Antibody Fv variants against a DUF2188 domain-containing protein

The binder, an antibody Fv, covers a helix of the DUF2188 domain-containing protein, together with neighboring strand residues and a loop near the C-terminus. All structures and binding outcomes here are computed predictions, not measurements.

Target sequence: MAVDDVETYCENGIWKTRWRHSTNPFAVGGEKERQVSQGATVASWYGVDHIITNPDGTTAEHNSYCDRRESDAS

Starting design: VH: EVQLVQSGAEVKKPGSSVKVSCKASGGSFSKSVNSWVRQAPGQGLEWMGVIFPAVSMTNYAQKFQGRVTITADESTSTAYMELSSLRSEDTAVYYCARWVYDADGPRYWGQGTLVTVSS VL: NFMLTQPHSVSESPGKTVTISCTRSSGTANKRVLQWYQQRPGSAPTTVIYEGSKRPSGVPDRFSGSIDSSSNSASLTISGLKTEDEADYYCQSRDMSLGTAVFGGGTKLTVL

Structure prediction before any mutation:
Amino acid sequence: MAVDDVETYCENGIWKTRWRHSTNPFAVGGEKERQVSQGATVASWYGVDHIITNPDGTTAEHNSYCDRRESDAS
Amino acid sequence: EVQLVQSGAEVKKPGSSVKVSCKASGGSFSKSVNSWVRQAPGQGLEWMGVIFPAVSMTNYAQKFQGRVTITADESTSTAYMELSSLRSEDTAVYYCARWVYDADGPRYWGQGTLVTVSS
Amino acid sequence: NFMLTQPHSVSESPGKTVTISCTRSSGTANKRVLQWYQQRPGSAPTTVIYEGSKRPSGVPDRFSGSIDSSSNSASLTISGLKTEDEADYYCQSRDMSLGTAVFGGGTKLTVL
């Protein structure tokens, strides 16, 4: 499985979550909050970013679970 | 608080399969990650695999690929681990563990299920 | 696809400090995906450190964790040792490229 960021987005009124550079979502349907929770959980496990995209295509939230500022022992 | 209660001990013959359940009380299903870990007698912890129950996404340790199947049932808040083609070296205590990403870390473990494989 | 190496055993006297190491064989040790577990005899493991250095509620502050990038290792430090700290300790790290996880071999801590 290739590592990618996670995106939660809305398409034709349906909330979905995908690996950002995949054409196919891995989760579809339900309320926005459920899809956001599913996306955050996957992104946290893999240590990648979670992007939440508004229906108009703009970025609503961009959450990082990659600890790039503290990648070593300080 | 999340509590994880696992199914009871099992005695199995070589070549058979076992399915262990892990029921969670509390916590959000959509925010959870369920993993399975085993420990053979006198040995260390060995990670087997994980499921993201809300999306049914799984990843397995290479050693168990093809023999392990992890599933979840949202309506009962229960995760399952099935191990097939059992051998005596599969004798172990099997633990489920649950992580919830916005909680105070991954701290929830089931009580363990002893599976004994003997002829 | 990496290994985590821990010493097989460590011992120290009550009131003293012990450090248990966990060295990653390949890739970079990363705080976000690193945990420490305590397992007392006959019991399920419990989490004592997550995300490299954070403590769950109820874990005393004499347990601390750190990462040393120069040696690609994590350390669990237990100060003010108590006899109740006698247990097996395991580190764990996720393999972010595969979405899997790996445990270290475990360290038996004896408090003498």
């Amino acid at each position: 499985m290739a590592v990618d960021d996670v995106e939660t987005y809305c398409e034709n009124g349906i909330w979905k979550t995908r690996w950002r550079h995949s054409t196919n979502p891995f989760a579809v349907g339900g309320e926005k909050e459920r899809q956001v929770s599913q996306g955050a959980t996957v992104a946290s496990w893999y240590g990648v970013d979670h992007i939440i995209t508004n229906p108009d295509g703009t970025t609503a939230e961009h959450n990082s679970y990659c600890d790039r500022r503290e990648s070593d022992a300080s | 608080e999340v509590q994880l209660v696992q199914s009871g001990a099992e005695v199995k013959k070589p070549g058979s399969s076992v399915k262990v359940s892990c029921k969670a009380s509390g916590g959000s299903f959509s925010k959870s990650v369920n993993s399975w870990v085993r420990q053979a007698p006198g040995q260390g912890l060995e990670w087997m695999g994980v499921i993201f129950p809300a999306v049914s996404m799984t990843n397995y340790a290479q050693k168990f690929q093809g023999r392990v199947t992890i599933t979840a049932d949202e309506s009962t808040s229960t995760a399952y681990m099935e191990l097939s083609s059992l051998r005596s070296e599969d004798t172990a205590v099997y633990y489920c563990a649950r992580w919830v990403y916005d909680a105070d870390g991954p701290r929830y473990w089931g009580q363990g299920t002893l599976v004994t494989v003997s002829s | 696809n990496f290994m985590l190496t821990q010493p097989h055993s460590v011992s120290e006297s009550p009131g003293k400090t012990v450090t248990i190491s966990c060295t990653r064989s390949s890739g970079t040790a990363n705080k976000r995906v690193l945990q420490w577990y305590q397992q007392r005899p006959g019991s399920a493991p419990t989490t004592v450190i997550y995300e490299g250095s954070k403590r769950p509620s109820g874990v005393p502050d004499r347990f601390s964790g750190s990462i040393d990038s120069s040696s690609n290792s994590a350390s669990l430090t237990i100060s003010g040792l108590k006899t109740e700290d006698e247990a097996d300790y395991y580190c764990q790290s996720r393999d972010m490229s595969l979405g899997t996880a790996v445990f270290g071999g475990g360290t038996k801590l004896t408090v003498l």

Binder residues carry H: for the heavy chain or L: for the light chain, and target residues have no prefix. Numbering is sequential along each chain and follows no antibody scheme.

In the starting design, H:F52 lies against T41, V42, W45 and Y46 of the helix, and H:V33, H:V50, H:W99 and L:R94 also gather around W45. CDR-H2 reaches the strand residues W19, F26 and A27, while L:R32 meets the C-terminal loop at Y65. Each variant is made from, and compared with, the best design so far.

1. In our computational screen, H:V55→I is predicted to strengthen binding. Valine at this CDR-H2 position touches F26, A27 and Q38, and isoleucine keeps F26 and Q38. Its extra carbon may fill the space between strand and helix better, although no new contact accounts for the gain. The replacement is carried forward.

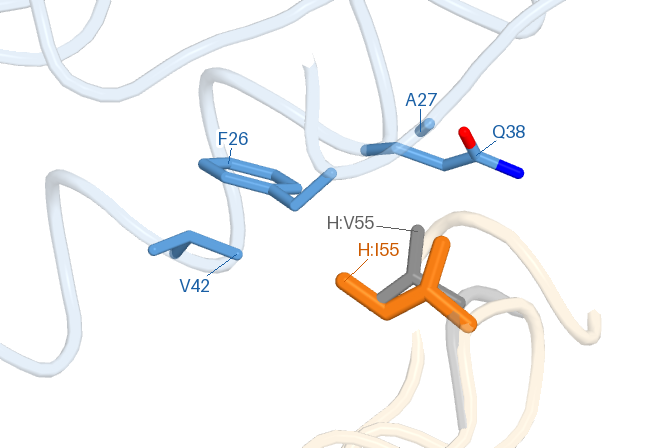
H:V55→I beside F26, A27, Q38 and V42, with the old side chain in gray, the new one in orange and target residues in blue. Throughout, dashed lines are the polar contacts of just the one model drawn; the text follows the consensus of the predictions, so the two can differ.

2. Variant L:N30→S + L:G99→A is predicted to preserve affinity. The shorter serine in CDR-L1 nearly loses touch with D67. In CDR-L3, alanine rests on Y46 where glycine made a backbone hydrogen bond to W45, and L:M96 leaves G47. These small gains and losses may cancel, and neither replacement is kept.

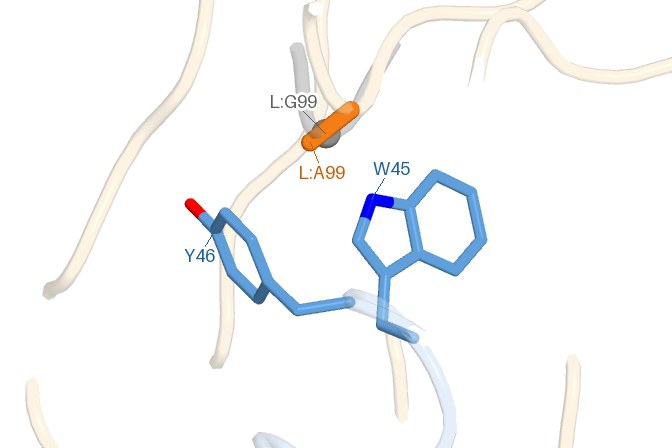
L:G99→A beside W45 and Y46.

3. With H:F52→W + L:M96→Y, the binder is expected to bind about as tightly. Tryptophan keeps the helix contacts of phenylalanine and adds a hydrogen bond to T41. Tyrosine keeps Y46 and trades G47 for W45, R68, R69 and D72. The pose shifts, forming a salt bridge from H:D104 to R68 but breaking the hydrogen bond from H:N59 to Y46. The interface seems rearranged without net benefit, and the pair is set aside.

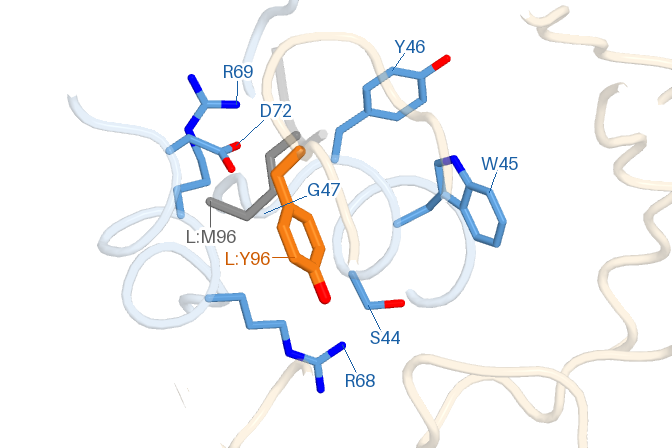
L:M96→Y with W45, Y46, G47, R68, R69 and D72.

4. The sequence containing H:F52→M is modelled as binding more loosely. Methionine still reaches T41, V42 and W45 but loses Y46. A flexible chain probably covers this aromatic patch less well than the ring of phenylalanine or tryptophan. H:F52 stays.

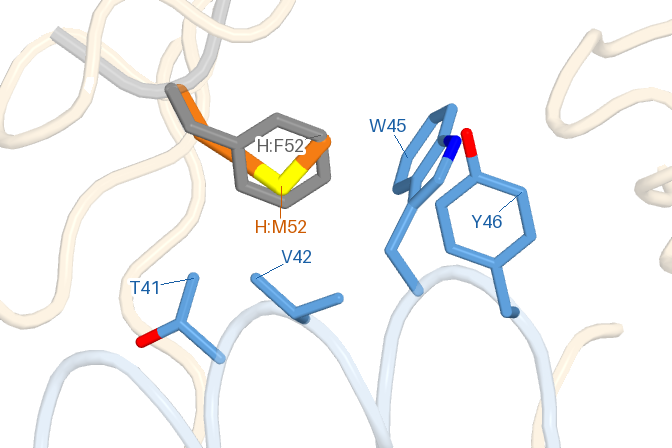
H:F52→M against T41, V42, W45 and Y46.

5. In our screen, H:A54→Y is predicted to leave binding essentially unchanged. Alanine in CDR-H2 touches Q38, and tyrosine extends to R34 as well. Elsewhere, CDR-L1 gains loop contacts, while H:W99 loses S44 and L:M96 loses G47. The position appears to have room for a ring without needing one, so alanine remains.

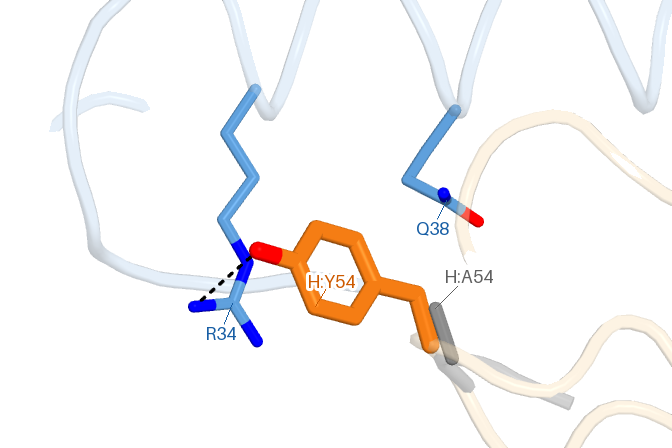
H:A54→Y beside R34 and Q38.

6. Variant L:K31→R + L:M96→A + L:G99→K is predicted to enhance affinity. Where lysine only grazed E70, L:R31 lies against D67 and forms a salt bridge with it. L:A96 keeps Y46 but not G47, and L:K99 reaches W19 in place of the glycine's backbone hydrogen bond to W45. L:N30 gains hydrogen bonds to the G47 and D67 backbones, while H:S30 loses its bond to T41 and H:E74 its salt bridge to R34. A firmer hold on the C-terminal loop is a plausible cause, though no single replacement can be credited. All three are carried forward.

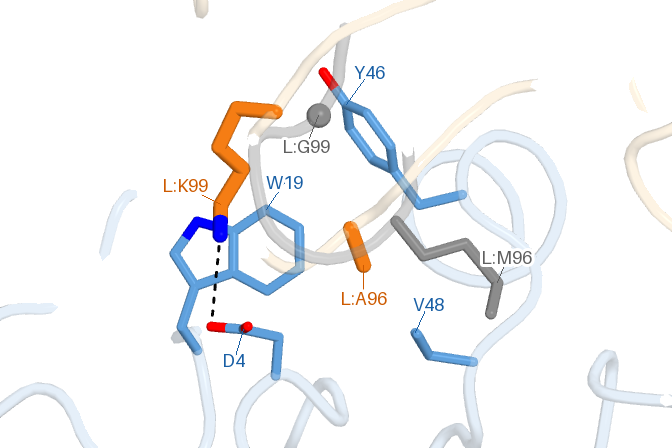
L:M96→A + L:G99→K near D4, W19, Y46 and V48, with the old binder laid onto the new pose.

7. With H:V50→Y + L:R32→Q, the binder is expected to bind far less tightly. Tyrosine keeps the valine's contact with W45 and adds a hydrogen bond to Y46, but glutamine gives up the arginine's hold on Y65, C66 and D67. The pose shifts, and CDR-H2 loses contacts with F26, A27 and Q38. Crowding at the helix, release of the loop or both could be responsible. Neither replacement is kept.

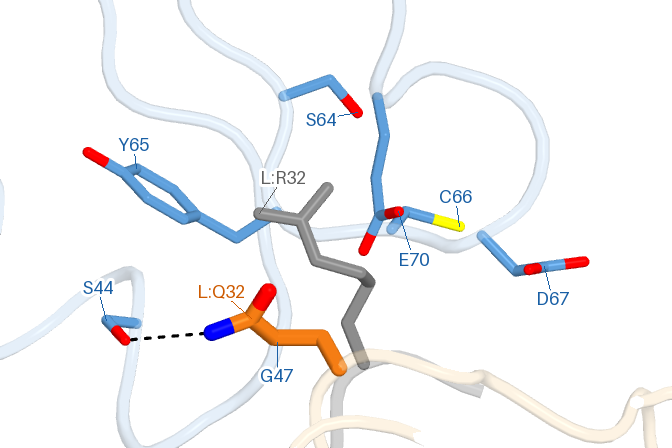
L:R32→Q near Y65, C66 and D67.

8. The sequence containing H:R107→E + L:A29→I is predicted to bind more tightly. Direct contacts do not explain this: H:E107 in CDR-H3 lies on W45 as arginine did, and L:I29 only brushes D67 and R68, like alanine. The benefit may be indirect, since L:R31 gains a salt bridge to D72 and L:T28 a backbone hydrogen bond to R68, although L:R24 also comes close to the like-charged R68. Both replacements are carried forward.

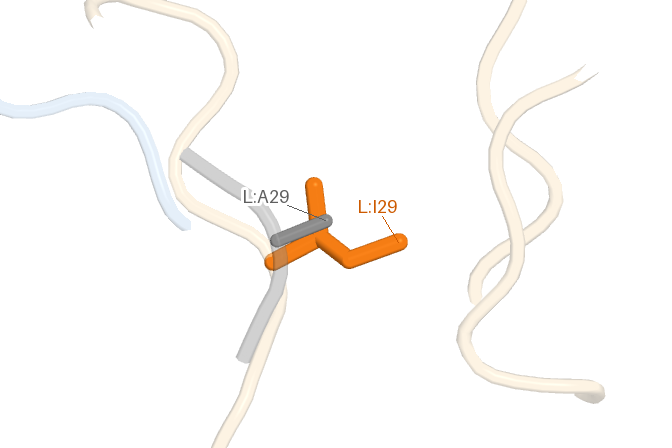
L:A29→I, with no target residue close enough to be drawn.

9. In our screen, H:Y101→S + L:I29→T + L:R32→Y is predicted to weaken binding. H:Y101 in CDR-H3 spans A40, T41 and S44 and hydrogen-bonds to Y65, whereas serine holds only T41. L:T29 makes no lasting contact, and L:Y32 exchanges packing along Y65 to D67 for a backbone hydrogen bond with D67. Thinner coverage of both helix and loop is the likely cost, and the variant is dropped.

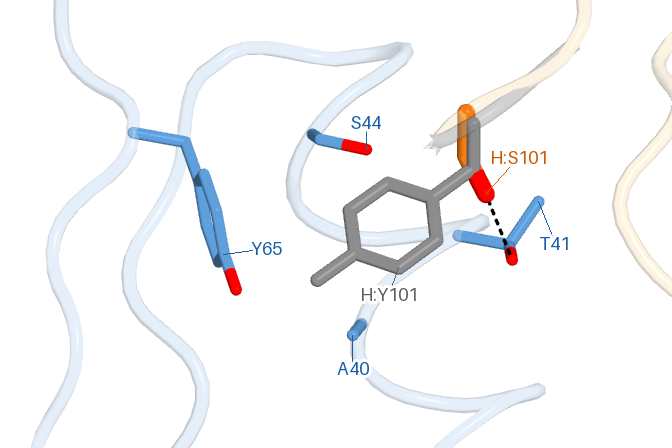
H:Y101→S beside A40, T41, S44 and Y65.

10. Variant H:S32→L + H:S35→M + L:S97→G is computed to be affinity-preserving. In CDR-H1, leucine stays at the fringe of T41, and methionine settles on W45, which serine hardly reached. Glycine loses the serine's contact with M1, while H:E107 leaves W45 and L:R31 leaves D72. The added packing may simply offset these losses. The best design so far is unchanged.

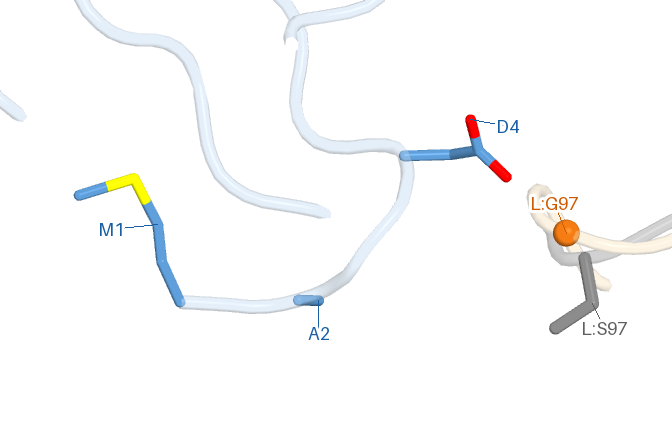
L:S97→G near M1, A2 and D4.

11. With H:S30→T + H:Y101→H + L:T100→E, the binder is expected to bind about as tightly. Histidine keeps the tyrosine's packing on A40, T41 and Y65, and hydrogen-bonds to S44 instead of Y65. This suggests that a smaller polar ring can do much the same job. The other two positions have little or no target contact before or after, and none of the replacements is kept.

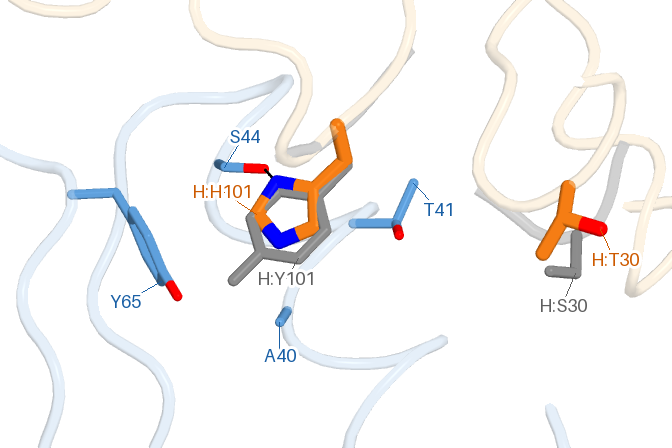
H:Y101→H + H:S30→T with A40, T41, S44 and Y65.

12. The sequence containing H:V50→G + H:M57→I + L:R32→E is modelled as binding more loosely. Glycine removes the valine's contact with W45, and isoleucine keeps F26 but loses V42. Glutamate still lies along Y65, C66 and D67, but puts a negative charge next to D67. Lost nonpolar packing and charge repulsion may both contribute, and the variant is dropped.

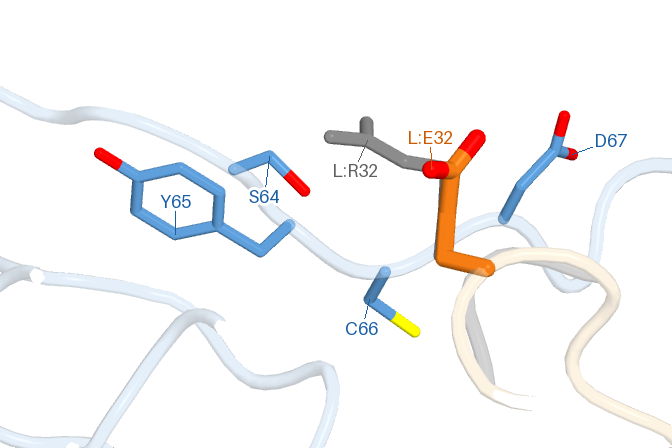
L:R32→E beside S64, Y65, C66 and D67.

13. In our screen, H:I55→S + H:W99→M + H:Y101→L is predicted to weaken binding greatly. The binder takes a different pose. Serine hydrogen-bonds to Y46 instead of covering F26, A27 and Q38, methionine sits on T41 instead of S44 and W45, and leucine meets only Q38 and T41. Removing two CDR-H3 rings along with a nonpolar CDR-H2 contact probably takes away what seats the Fv on the helix. None is kept.

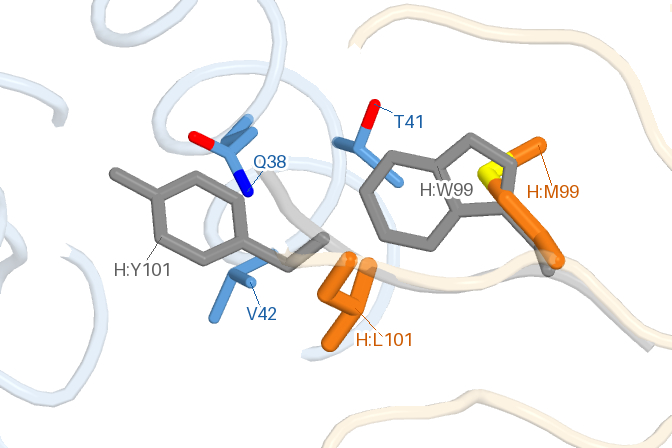
H:Y101→L + H:W99→M near Q38, T41 and V42, with the old binder laid onto the new pose.

14. Variant H:K31→T + H:S32→T + L:V33→T is predicted to lower affinity. Both CDR-H1 positions only skim the helix before and after, and L:T33 touches Y46 as valine did, so the contacts give no clear explanation. One possibility is that a hydroxyl is less welcome than a methyl against the Y46 ring. The variant is set aside.

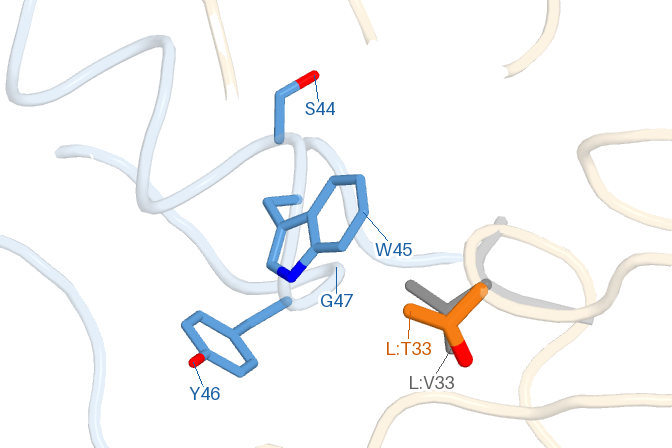
L:V33→T beside S44, W45, Y46 and G47.

15. With H:A54→G + H:S56→G + L:T100→I, the binder is expected to bind about as tightly. H:G54 turns a faint contact with Q38 into a backbone hydrogen bond, H:G56 stays off the target, and L:I100 remains at the margin of Y46. Meanwhile H:F52 loses T41 and L:K99 loses Y46. The replaced side chains seem to contribute little, and the best design so far stands.

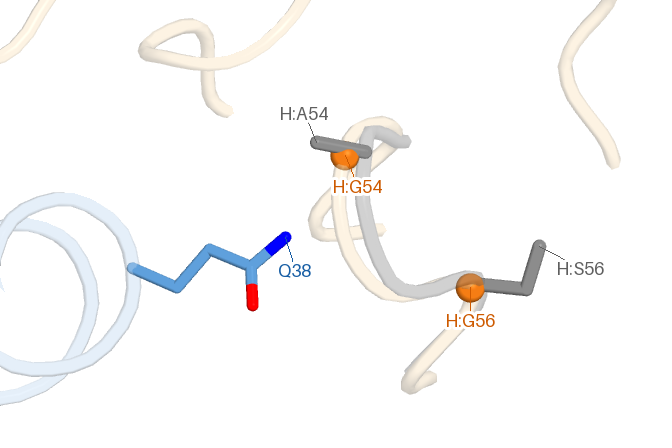
H:A54→G + H:S56→G near Q38.

16. The sequence containing L:N30→Y + L:D95→L is predicted to bind more loosely. Asparagine hydrogen-bonds to the backbones of G47 and D67 and touches C66 and R68, while tyrosine retains only R68. L:T28 also lets go of R68. The small amide probably suits these backbone groups better than a bulky ring. The CDR-L3 position hardly meets Y46 in either form, but an effect on that loop's shape cannot be excluded. Neither replacement is kept.

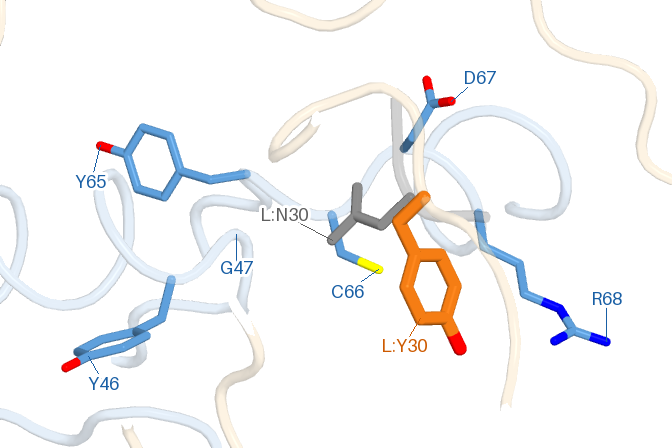
L:N30→Y with G47, C66, D67 and R68.

17. In our screen, L:K99→R is predicted to leave binding essentially unchanged. Arginine keeps W19 and gains a salt bridge to D4, but gives up the lysine's packing and backbone hydrogen bond with Y46. The exchange looks even, and lysine stays.

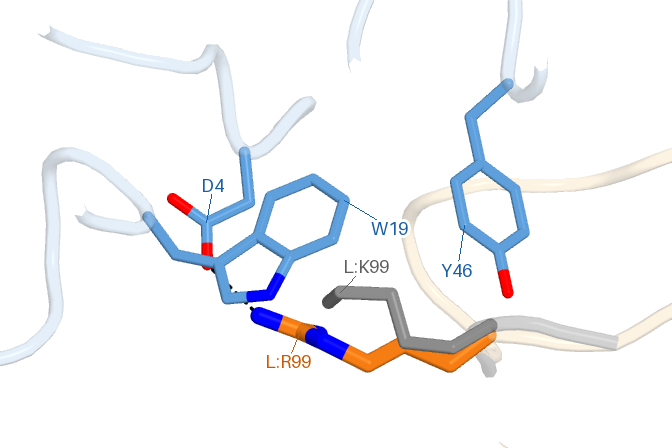
L:K99→R beside D4, W19 and Y46.

The best design overall is variant 8, which differs from the start by H:V55→I + H:R107→E + L:A29→I + L:K31→R + L:M96→A + L:G99→K. It is predicted to bind far better than the starting design, and its interface is modelled with confidence.

Final design: VH: EVQLVQSGAEVKKPGSSVKVSCKASGGSFSKSVNSWVRQAPGQGLEWMGVIFPAISMTNYAQKFQGRVTITADESTSTAYMELSSLRSEDTAVYYCARWVYDADGPEYWGQGTLVTVSS VL: NFMLTQPHSVSESPGKTVTISCTRSSGTINRRVLQWYQQRPGSAPTTVIYEGSKRPSGVPDRFSGSIDSSSNSASLTISGLKTEDEADYYCQSRDASLKTAVFGGGTKLTVL

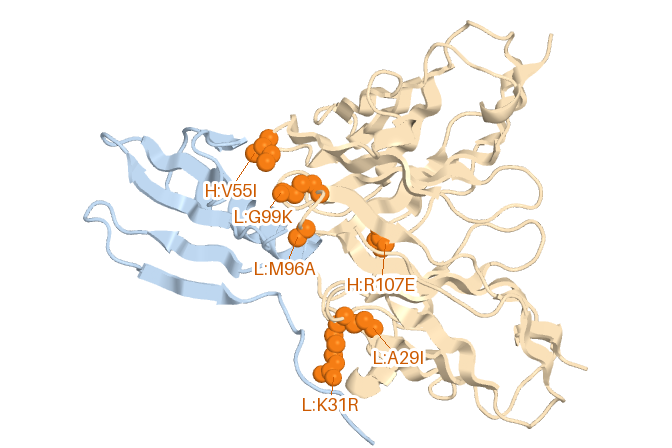
The whole final complex, with the target in pale blue, the binder in pale orange and side chains that differ from the start as orange spheres.

On the target's helix, the predictions favor broad aromatic coverage: a ring at H:F52 across T41, V42, W45 and Y46, H:W99 on S44 and W45, and a hydrogen-bonding ring at H:Y101 reaching to Y65. Compact nonpolar side chains at H:V33, H:V50 and L:V33 fill in around W45 and Y46, with hydrogen bonds from H:N59 and L:R94. Beside the helix, F26 takes the larger nonpolar H:I55 and H:M57, and W19 accepts lysine or arginine at L:K99.

On the C-terminal loop, the predictions favor a small amide at L:N30 for the backbone and arginines at L:R31 and L:R32 near the acidic D67, with L:R31 also reaching D72. They disfavor stripping rings from the helix contacts, and every variant that replaces H:V50 or L:R32 fares worse, including the one that places an acid beside D67. Only the preferences at H:F52 and H:I55 rest on single replacements, and the others are inferred from combinations and contacts. Extra contacts at the rim bring no predicted gain when others are lost in exchange.